The antibody Fv studied here covered a mixed surface of a universal stress protein, where hydrophobic side chains from strands, helices and loops lay among acidic residues and a few lysines.

Target sequence: MKDILIAVDGSAKTISKGMRLSVAKTLSNVCPDSKILFCQITDKNIIELDIDLFFKYDHLLCGTKADIDLIYSIDDFDHKFLITDNSNIESSENLNVILY

Starting Fv: VH: DVQLQESGPSLVKPSQTLSLTCSVTGDSIRFGFWSWIRKFPGNRLEYMGYVNLFGGSVYNPSLKSRISITRDTSKNQYYLDLNSVTTEDTATYYCANNQGSYWGQGTLVTVSA VL: DIVLTQSPATLSVTPGNSVSLSCRASQSIEFLLHWYQQKSHESPRLLIKYADIKASGIPSRFRGRGRGTRFRLSINSVETEDFGMYFCQQVLDEPRTFGGGTKLEIK

Structure prediction before any mutation:
């Protein structure tokens, strides 16, 4: 069993089809029995997201860019994913960046 | 399955600090957001706040100068401290995950001289 | 704070009949509303999340609907175990305020 963080960058207020596709692909690539925490990373804090809500409603996100330092401050996950449209953010040993 | 259990004193004197513990079993509190809610006499529920996966907290503004919600992931527990209590803080206190799917059984705390 | 107004305060119903409980928000909360049941001496039980999604293990006779400022919880063919308090909670903004509740009682 793996502890997985899936974070979205909510720089746009509206959830796009590309963002949903990237989240869905990320979910399909993790172990089936993984424990997943799904959240938005903002410029100031972390907001819990419900996955059912994310795929149901378009206007969930707060419209501020992710502060990458917040995601690097998160420990105790086997894998961390950031879904973002910011091409300047690179994957590292401790963060898997998914561009949409 | 996930279970939450509140513990702490049932009687607190005015001006003291009310301190409660929520013990969580069946899952790690590293996952998700963990809240405190209280129910006053007369069936009014008040959301008090939560602690997040970093140990950061968000509080009801009506309580912000008096409240602290913290956690200890090594004990799988999180805590409520409410300072300077009055008789108006008499309520049943619940711990719950922030999505509301798991609740403790509640503990009645009476503030009385 | 976002204020939730539940009506009626008390609703008397004969078992087997259907009821609808109302929750109104002081501003739009889109669909970000939960419904809870609380029976005497029990903790709240999540019934409906996000206006219309039944929580795990909730009977099909419970149904939520609404968006914006107006929300309803319907109970088709009320059963004797359904009597108790019902609360709505908004989850758009902090603090995540609750409504004042509706007591469902036997007629």
């Amino acid at each position: 069993m793996k502890d997985i963080l899936i974070a979205v960058d909510g720089s746009a207020k509206t959830i796009s089809k590309g963002m949903r596709l990237s989240v869905a692909k990320t979910l399909s690539n993790v172990c089936p029995d993984s424990k997943i925490l799904f959240c938005q990373i903002t410029d100031k804090n972390i907001i819990e997201l419900d996955i059912d809500l994310f795929f149901k409603y378009d206007h969930l996100l707060c419209g501020t860019k992710a502060d990458i330092d917040l995601i690097y401050s998160i420990d105790d996950f086997d894998h961390k994913f950031l879904i973002t449209d910011n091409s300047n953010i690179e994957s590292s040993e401790n963060l898997n960046v998914i561009l949409y | 399955d996930v279970q939450l259990q509140e513990s702490g004193p049932s009687l607190v004197k005015p001006s003291q600090t009310l301190s409660l513990t929520c013990s969580v079993t069946g899952d790690s509190i590293r996952f998700g957001f963990w809240s405190w809610i209280r129910k006053f006499p007369g069936n009014r529920l008040e959301y008090m706040g939560y602690v997040n996966l970093f140990g950061g907290s968000v509080y009801n503004p009506s309580l912000k100068s008096r409240i602290s919600i913290t956690r200890d992931t090594s004990k799988n527990q999180y805590y409520l401290d409410l300072n300077s209590v009055t008789t108006e803080d008499t309520a049943t206190y619940y711990c719950a995950n922030n999505q509301g799917s798991y609740w403790g059984q509640g503990t009645l705390v009476t503030v009385s001289a | 704070d976002i204020v939730l107004t539940q009506s009626p305060a008390t609703l008397s119903v004969t078992p087997g009949n259907s009821v609808s409980l109302s929750c109104r928000a002081s501003q739009s909360i889109e669909f970000l509303l939960h419904w809870y049941q609380q029976k005497s001496h029990e903790s709240p039980r999540l019934l409906i999340k996000y206006a219309d999604i039944k929580a795990s293990g909730i009977p099909s006779r419970f149904r939520g609907r609404g968006r914006g400022t107006r929300f309803r919880l319907s109970i088709n063919s009320v059963e004797t175990e359904d009597f108790g308090m019902y609360f709505c909670q908004q989850v758009l903004d902090e603090p995540r305020t609750f409504g004042g509740g509706t007591k469902l009682e036997i007629k």

Structures and outcomes alike were computed rather than measured, so every verdict on binding is a prediction drawn from scoring a modeled interface. HC and LC mark the antibody's heavy and light chains, and residues without either prefix belong to the target. Numbering is sequential along each chain, with no antibody scheme applied.

At the start, the HC loops covered D3, K35, L37, the strand from I46 to E48, and a patch around I74 and F77. The LC met the stretch from D50 to Y57. Each variant was built on, and compared with, the best design so far, called the incumbent.

## Variant 1: HC F31S and HC L53H

HC F31 in CDR-H1 rested against D3, K35 and F77, while HC L53 in CDR-H2 touched L37 and F77. Replacing them with serine and histidine was expected to reduce affinity, and the starting design remained the incumbent. The variant could not be placed reliably on the target. Losing hydrophobic cover over F77 was a plausible cause, though neither substitution could be blamed alone.

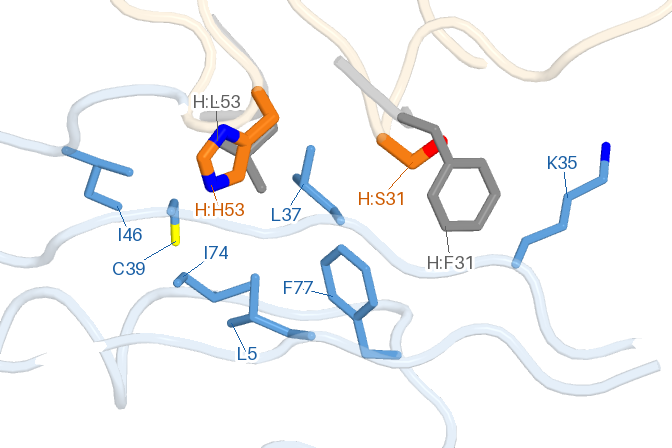
HC F31S and HC L53H are overlaid on the earlier pose near K35, L37 and F77, with old side chains gray, new ones orange and target residues blue. Dashes in these pictures mark polar contacts in a single prediction; the text follows the consensus of the predictions, so the two can differ.

## Variant 2: HC D27G

Glycine replaced HC D27, a CDR-H1 residue that formed a salt bridge with K35. This substitution was predicted to destabilize the complex and was dropped. No trustworthy binding geometry emerged, but glycine cannot supply the negative charge that paired with K35, and it may also have loosened the loop.

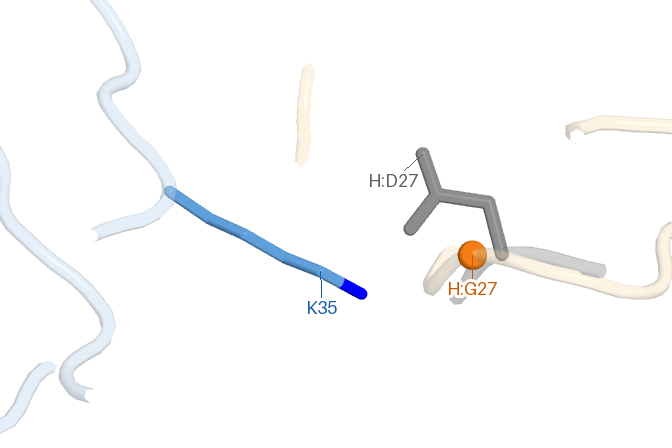
HC D27G is shown beside target K35.

## Variant 3: HC F31Y and LC L32I

HC F31Y added a hydroxyl to the ring lying against D3, K35 and F77, and LC L32I reshaped a CDR-L1 side chain that only grazed L53. By the score, the pair was inferior to the incumbent. Its contacts remained uncertain. Burying a hydroxyl without a partner can be costly, but the beta-branched isoleucine could also have been responsible.

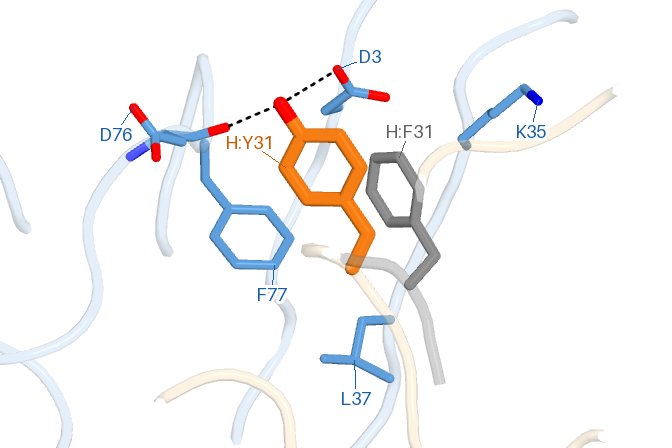
HC F31Y appears among target D3, K35, L37, D76 and F77.

## Variant 4: HC D27G and HC L53V

The aspartate that paired with K35 again became glycine, now alongside a shortening of HC L53, the neighbor of L37 and F77. The combination was expected to hurt binding and was not kept. It gave no dependable pose, and because HC D27G had been unfavorable alone, the result said little about valine.

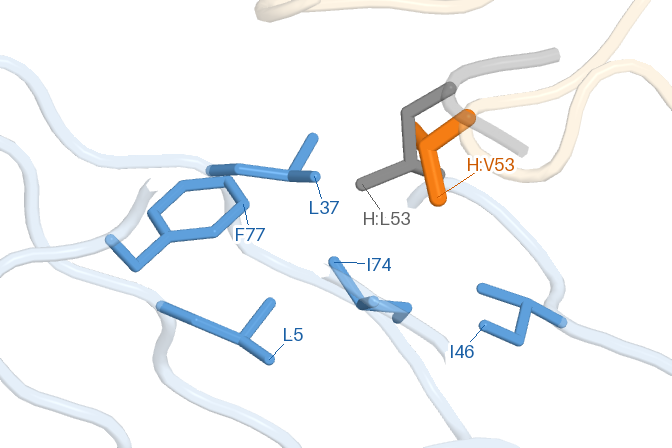
HC L53V is drawn with target L37, I46, I74 and F77.

## Variant 5: HC R30K and HC F54L

HC R30 formed a salt bridge with D3 and leaned on D76, while HC F54 lay against I46 and I74. Lysine and leucine at these positions were predicted to stabilize the complex greatly, making this variant the incumbent.

HC K30 kept the D76 contact but lacked the salt bridge, and HC L54 still met I46 and I74. Elsewhere, LC L32 gained contact with L60, and LC K49 settled against D52. Leucine may have fitted the aliphatic patch better than a rigid ring, although this pair alone could not apportion the gain.

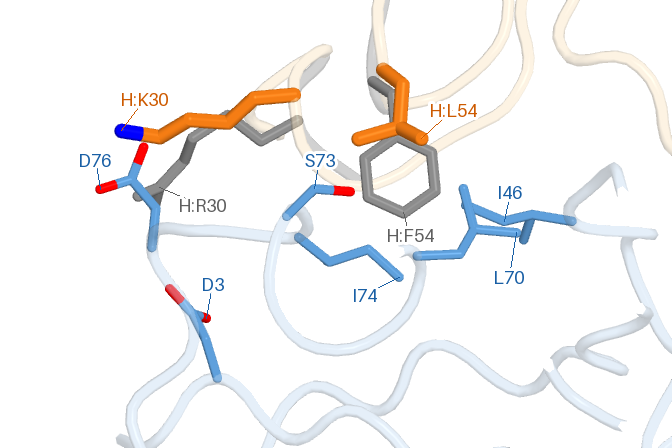
HC R30K and HC F54L are shown with target D3, I46, I74 and D76.

## Variant 6: HC Q99Y and LC E30T

In the incumbent, HC Q99 in CDR-H3 touched E48, and LC E30 hydrogen-bonded to H59. Changing them to tyrosine and threonine was expected to reduce affinity, so neither was retained.

HC Y99 lay along E48, L49 and D50 and hydrogen-bonded to their backbone, while HC N98 gained a hydrogen bond to E48. However, LC T30 made no lasting contact, and LC F31 and LC L32 both let go of L60. The LC losses may have outweighed the HC gains, a reason to inspect the whole interface when new bonds appear.

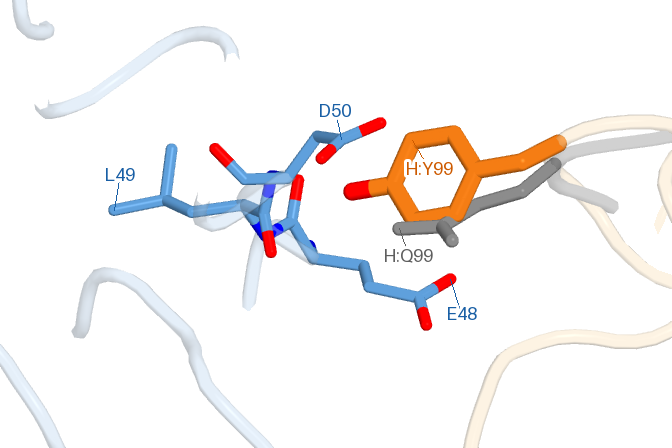
HC Q99Y is seen alongside target E48, L49 and D50.

## Variant 7: HC G32R and LC F31V

Arginine replaced HC G32, which scarcely reached L37, and valine replaced LC F31, which covered L53, Y57 and L60. Together they were expected to help binding, and both were carried forward.

HC R32 only brushed K35 and I36, LC V31 retained just Y57, and LC L32 lost L60. The backbone of HC G26, meanwhile, gained a hydrogen bond to K35. A favorable shift of CDR-H1 was possible, but the contacts did not clearly explain the improvement.

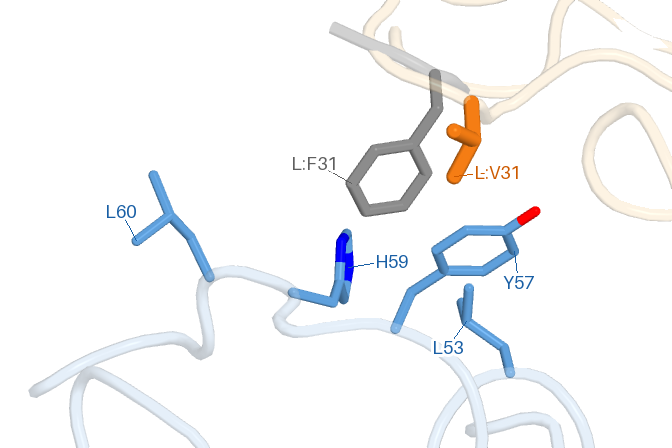
LC F31V is pictured with target L53, Y57, H59 and L60.

## Variant 8: HC N98S and LC E30L

Both original residues now made only glancing contacts, HC N98 with E48 and LC E30 with H59 and L60. The variant carrying serine and leucine was far inferior by the score and was discarded. HC S98 still skimmed E48, while LC L30 found no stable partner. Such small contact changes did not account for so large a loss, which might have involved loop shape or electrostatics.

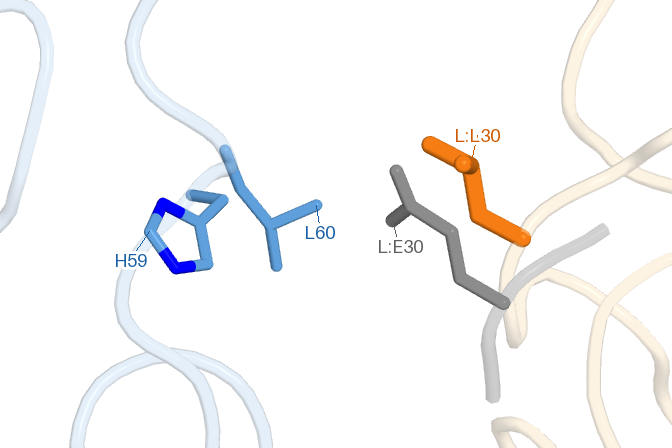
LC E30L is shown near target H59 and L60.

## Variant 9: LC D52P

LC D52 in CDR-L2 formed a salt bridge with K56 and both touched and hydrogen-bonded to Y57. Proline here was predicted to destabilize the complex, leaving the incumbent in place. LC P52 stayed against Y57 but made neither polar interaction, and LC K49 lost its packing against target D52. The carboxylate probably mattered because it could satisfy a lysine and a tyrosine together.

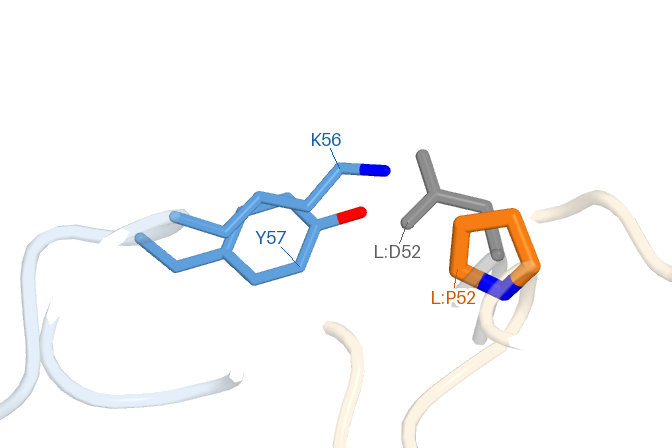
LC D52P appears next to target K56 and Y57.

## Variant 10: HC L53A

HC L53, by now in contact with L37, I46 and F77, was trimmed to alanine. This single substitution was expected to enhance affinity greatly and produced the next incumbent.

HC A53 itself hardly reached L37 and I46. Yet HC K30 gained packing and a salt bridge with D3, plus a hydrogen bond to the D76 backbone. The HC G26 bond to K35 and an HC F31 contact with D76 disappeared. Removing bulk likely let the neighboring loop settle differently, so the benefit may have arisen away from the substituted residue.

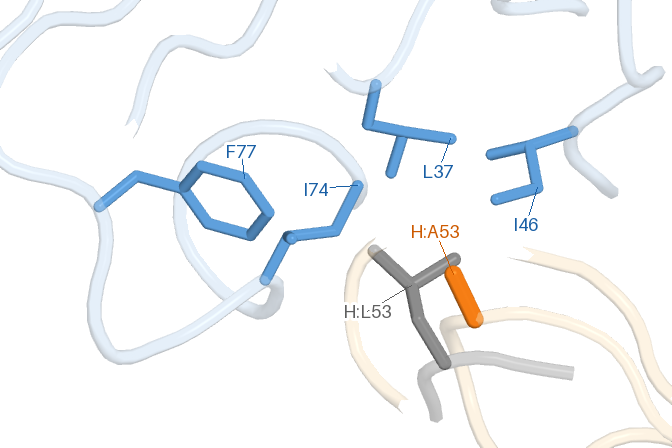
HC L53A is drawn among target L37, I46, I74 and F77.

## Variant 11: HC K30T and LC Y50K

Threonine replaced HC K30, which engaged D3, D76 and F77, and lysine replaced LC Y50, whose ring lay against D50 and L53. The pair was expected to hurt binding badly and was rejected. Modeling did not settle on a bound arrangement. Threonine lacks the reach and charge for the D3 salt bridge, and lysine lacks a flat ring, so either could have contributed.

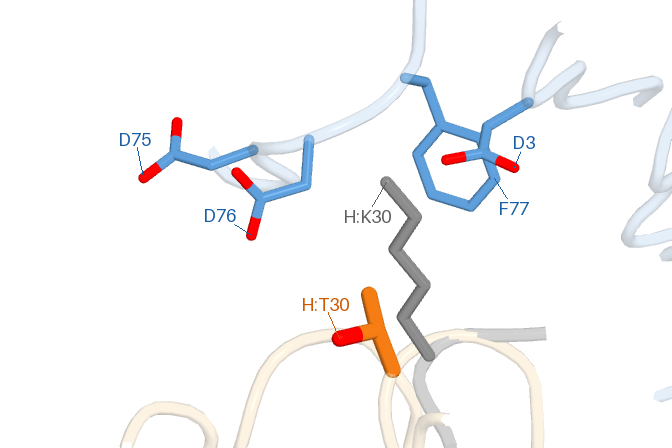
HC K30T is shown with target D3, D75, D76 and F77.

## Variant 12: HC F33W and LC I53V

HC F33 lay along I46, I47 and E48, with its backbone hydrogen-bonded to E48, while LC I53 touched D52 and K56. Enlarging the first and shortening the second was predicted to destabilize the complex severely, and the incumbent stood.

HC W33 kept the old contacts and reached L37, as did HC F31. However, HC L54 lost L70 and S73, HC Q99 lost a hydrogen bond to the L49 backbone, and LC V53 retained only K56. The larger ring may have displaced its neighbors, although its effect was not separated from that of valine.

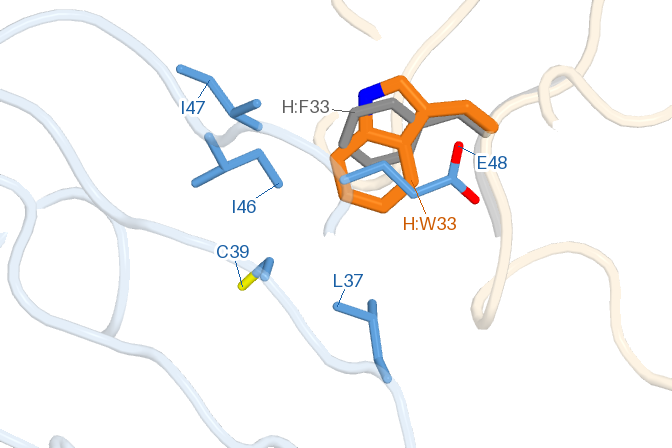
HC F33W is pictured beside target L37, I46, I47 and E48.

## Variant 13: HC L54F

HC L54 nestled among I46, L70, S73 and I74, and this substitution restored the starting phenylalanine. The reversal was expected to reduce affinity sharply, so leucine stayed.

The ring met only I46 and I74. Packing was also lost between HC D27 and K35, HC K30 and F77, and HC F31 and I36. This isolated change suggested that the patch suited a branched aliphatic side chain, and that leucine had contributed to the gain in variant 5.

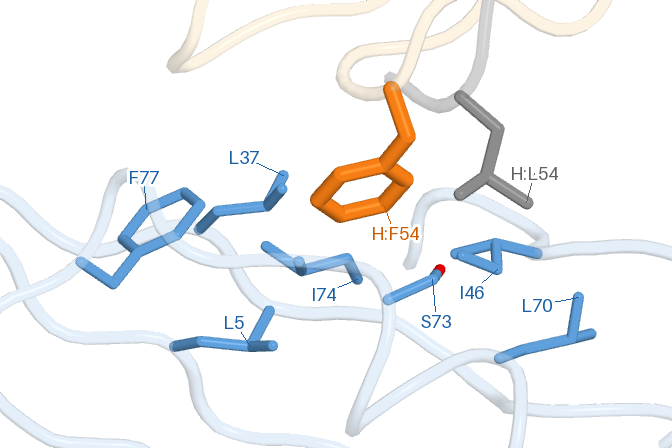
HC L54F appears among target I46, L70, S73 and I74.

## Variant 14: HC K30D and LC K49T

HC K30 formed a salt bridge with D3, and the framework residue LC K49 did likewise with D50 and D52. With aspartate and threonine in their places, the variant was markedly inferior by the score and was set aside. Its pose was unresolved, but charge offered a likely explanation: both lysines had faced acidic patches, and the new aspartate could have repelled D3 and D76.

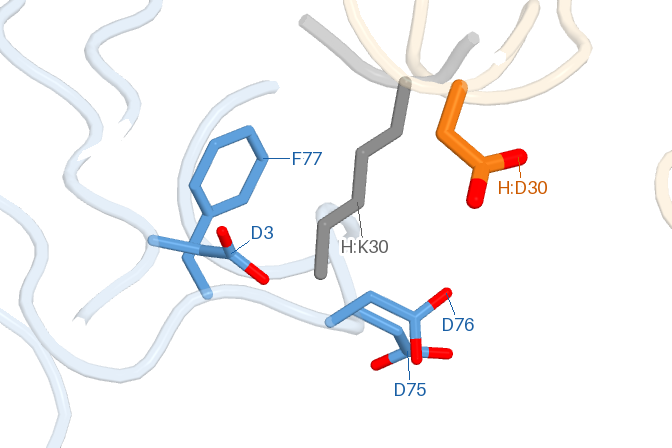
HC K30D is seen near target D3, D75, D76 and F77.

## Variant 15: HC A53P and LC Y50R

Proline replaced HC A53, at the fringe of L37 and I46, and arginine replaced the LC Y50 ring beside D50 and L53. These substitutions were expected to hurt binding substantially, and neither was adopted. No reliable structure showed why. Proline might have strained CDR-H2, or arginine might have fitted poorly despite the nearby acids.

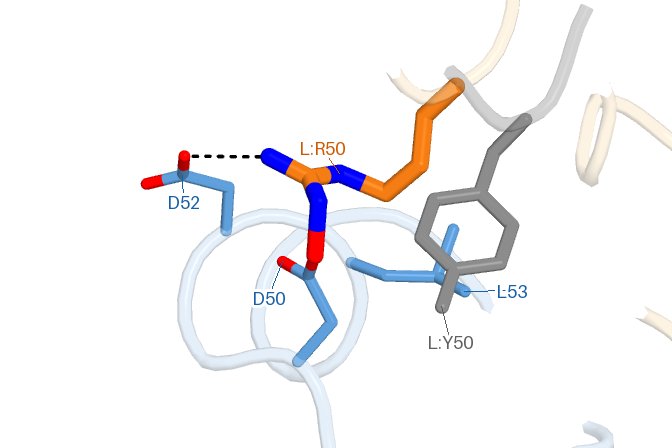
LC Y50R is drawn with target D50, D52 and L53.

## Variant 16: LC Y50H

LC Y50, still against D50 and L53, was changed on its own to histidine. Predicted affinity was essentially unchanged, and the incumbent kept its tyrosine. LC H50 touched the same residues, suggesting that a smaller flat ring could do the same work.

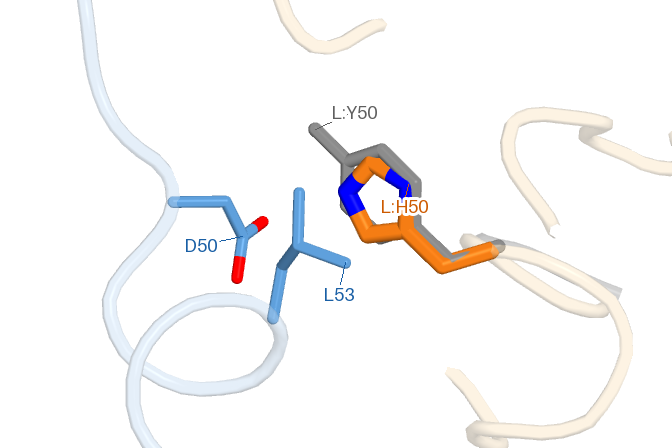
LC Y50H is shown beside target D50 and L53.

## The resulting design and the target's preferences

The best design was variant 10, which carried HC R30K, HC G32R, HC L53A, HC F54L and LC F31V. It was far superior to the start by the score, and its interface was modeled with confidence.

Final Fv: VH: DVQLQESGPSLVKPSQTLSLTCSVTGDSIKFRFWSWIRKFPGNRLEYMGYVNALGGSVYNPSLKSRISITRDTSKNQYYLDLNSVTTEDTATYYCANNQGSYWGQGTLVTVSA VL: DIVLTQSPATLSVTPGNSVSLSCRASQSIEVLLHWYQQKSHESPRLLIKYADIKASGIPSRFRGRGRGTRFRLSINSVETEDFGMYFCQQVLDEPRTFGGGTKLEIK

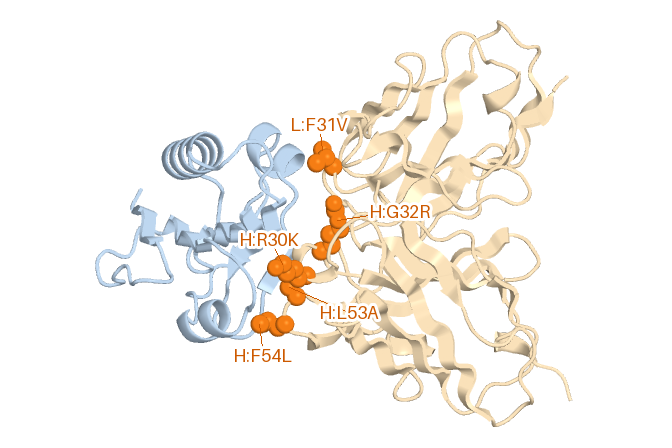
The whole final complex is shown with the target pale blue, the binder pale orange and the side chains that differ from the start as orange spheres.

The predictions favored charges matched to the target: lysine at HC 30 for D3, lysine at LC 49 for D50 and D52, and aspartates at HC 27 and LC 52 for K35 and K56, respectively. Single substitutions supported both aspartates, whereas the lysines were changed only in pairs. Glutamate at LC 30 offered a hydrogen bond to H59.

On the hydrophobic surface, they favored fit over bulk. The clearest preferences were leucine at HC 54, among I46, L70, S73 and I74, and a small alanine beside it at HC 53. Phenylalanines at HC 31 and HC 33 covered F77 and the I46 to E48 strand, and either tyrosine or histidine served at LC 50.

The predictions argued against removing the salt-bridging aspartates or restoring the larger residues at HC 53 and HC 54. With less certainty, because the evidence came from paired substitutions, they also disfavored threonine or aspartate at HC 30, serine or tyrosine at HC 31, tryptophan at HC 33, proline at HC 53, loss of the charge at LC 30 or LC 49, and long basic side chains at LC 50.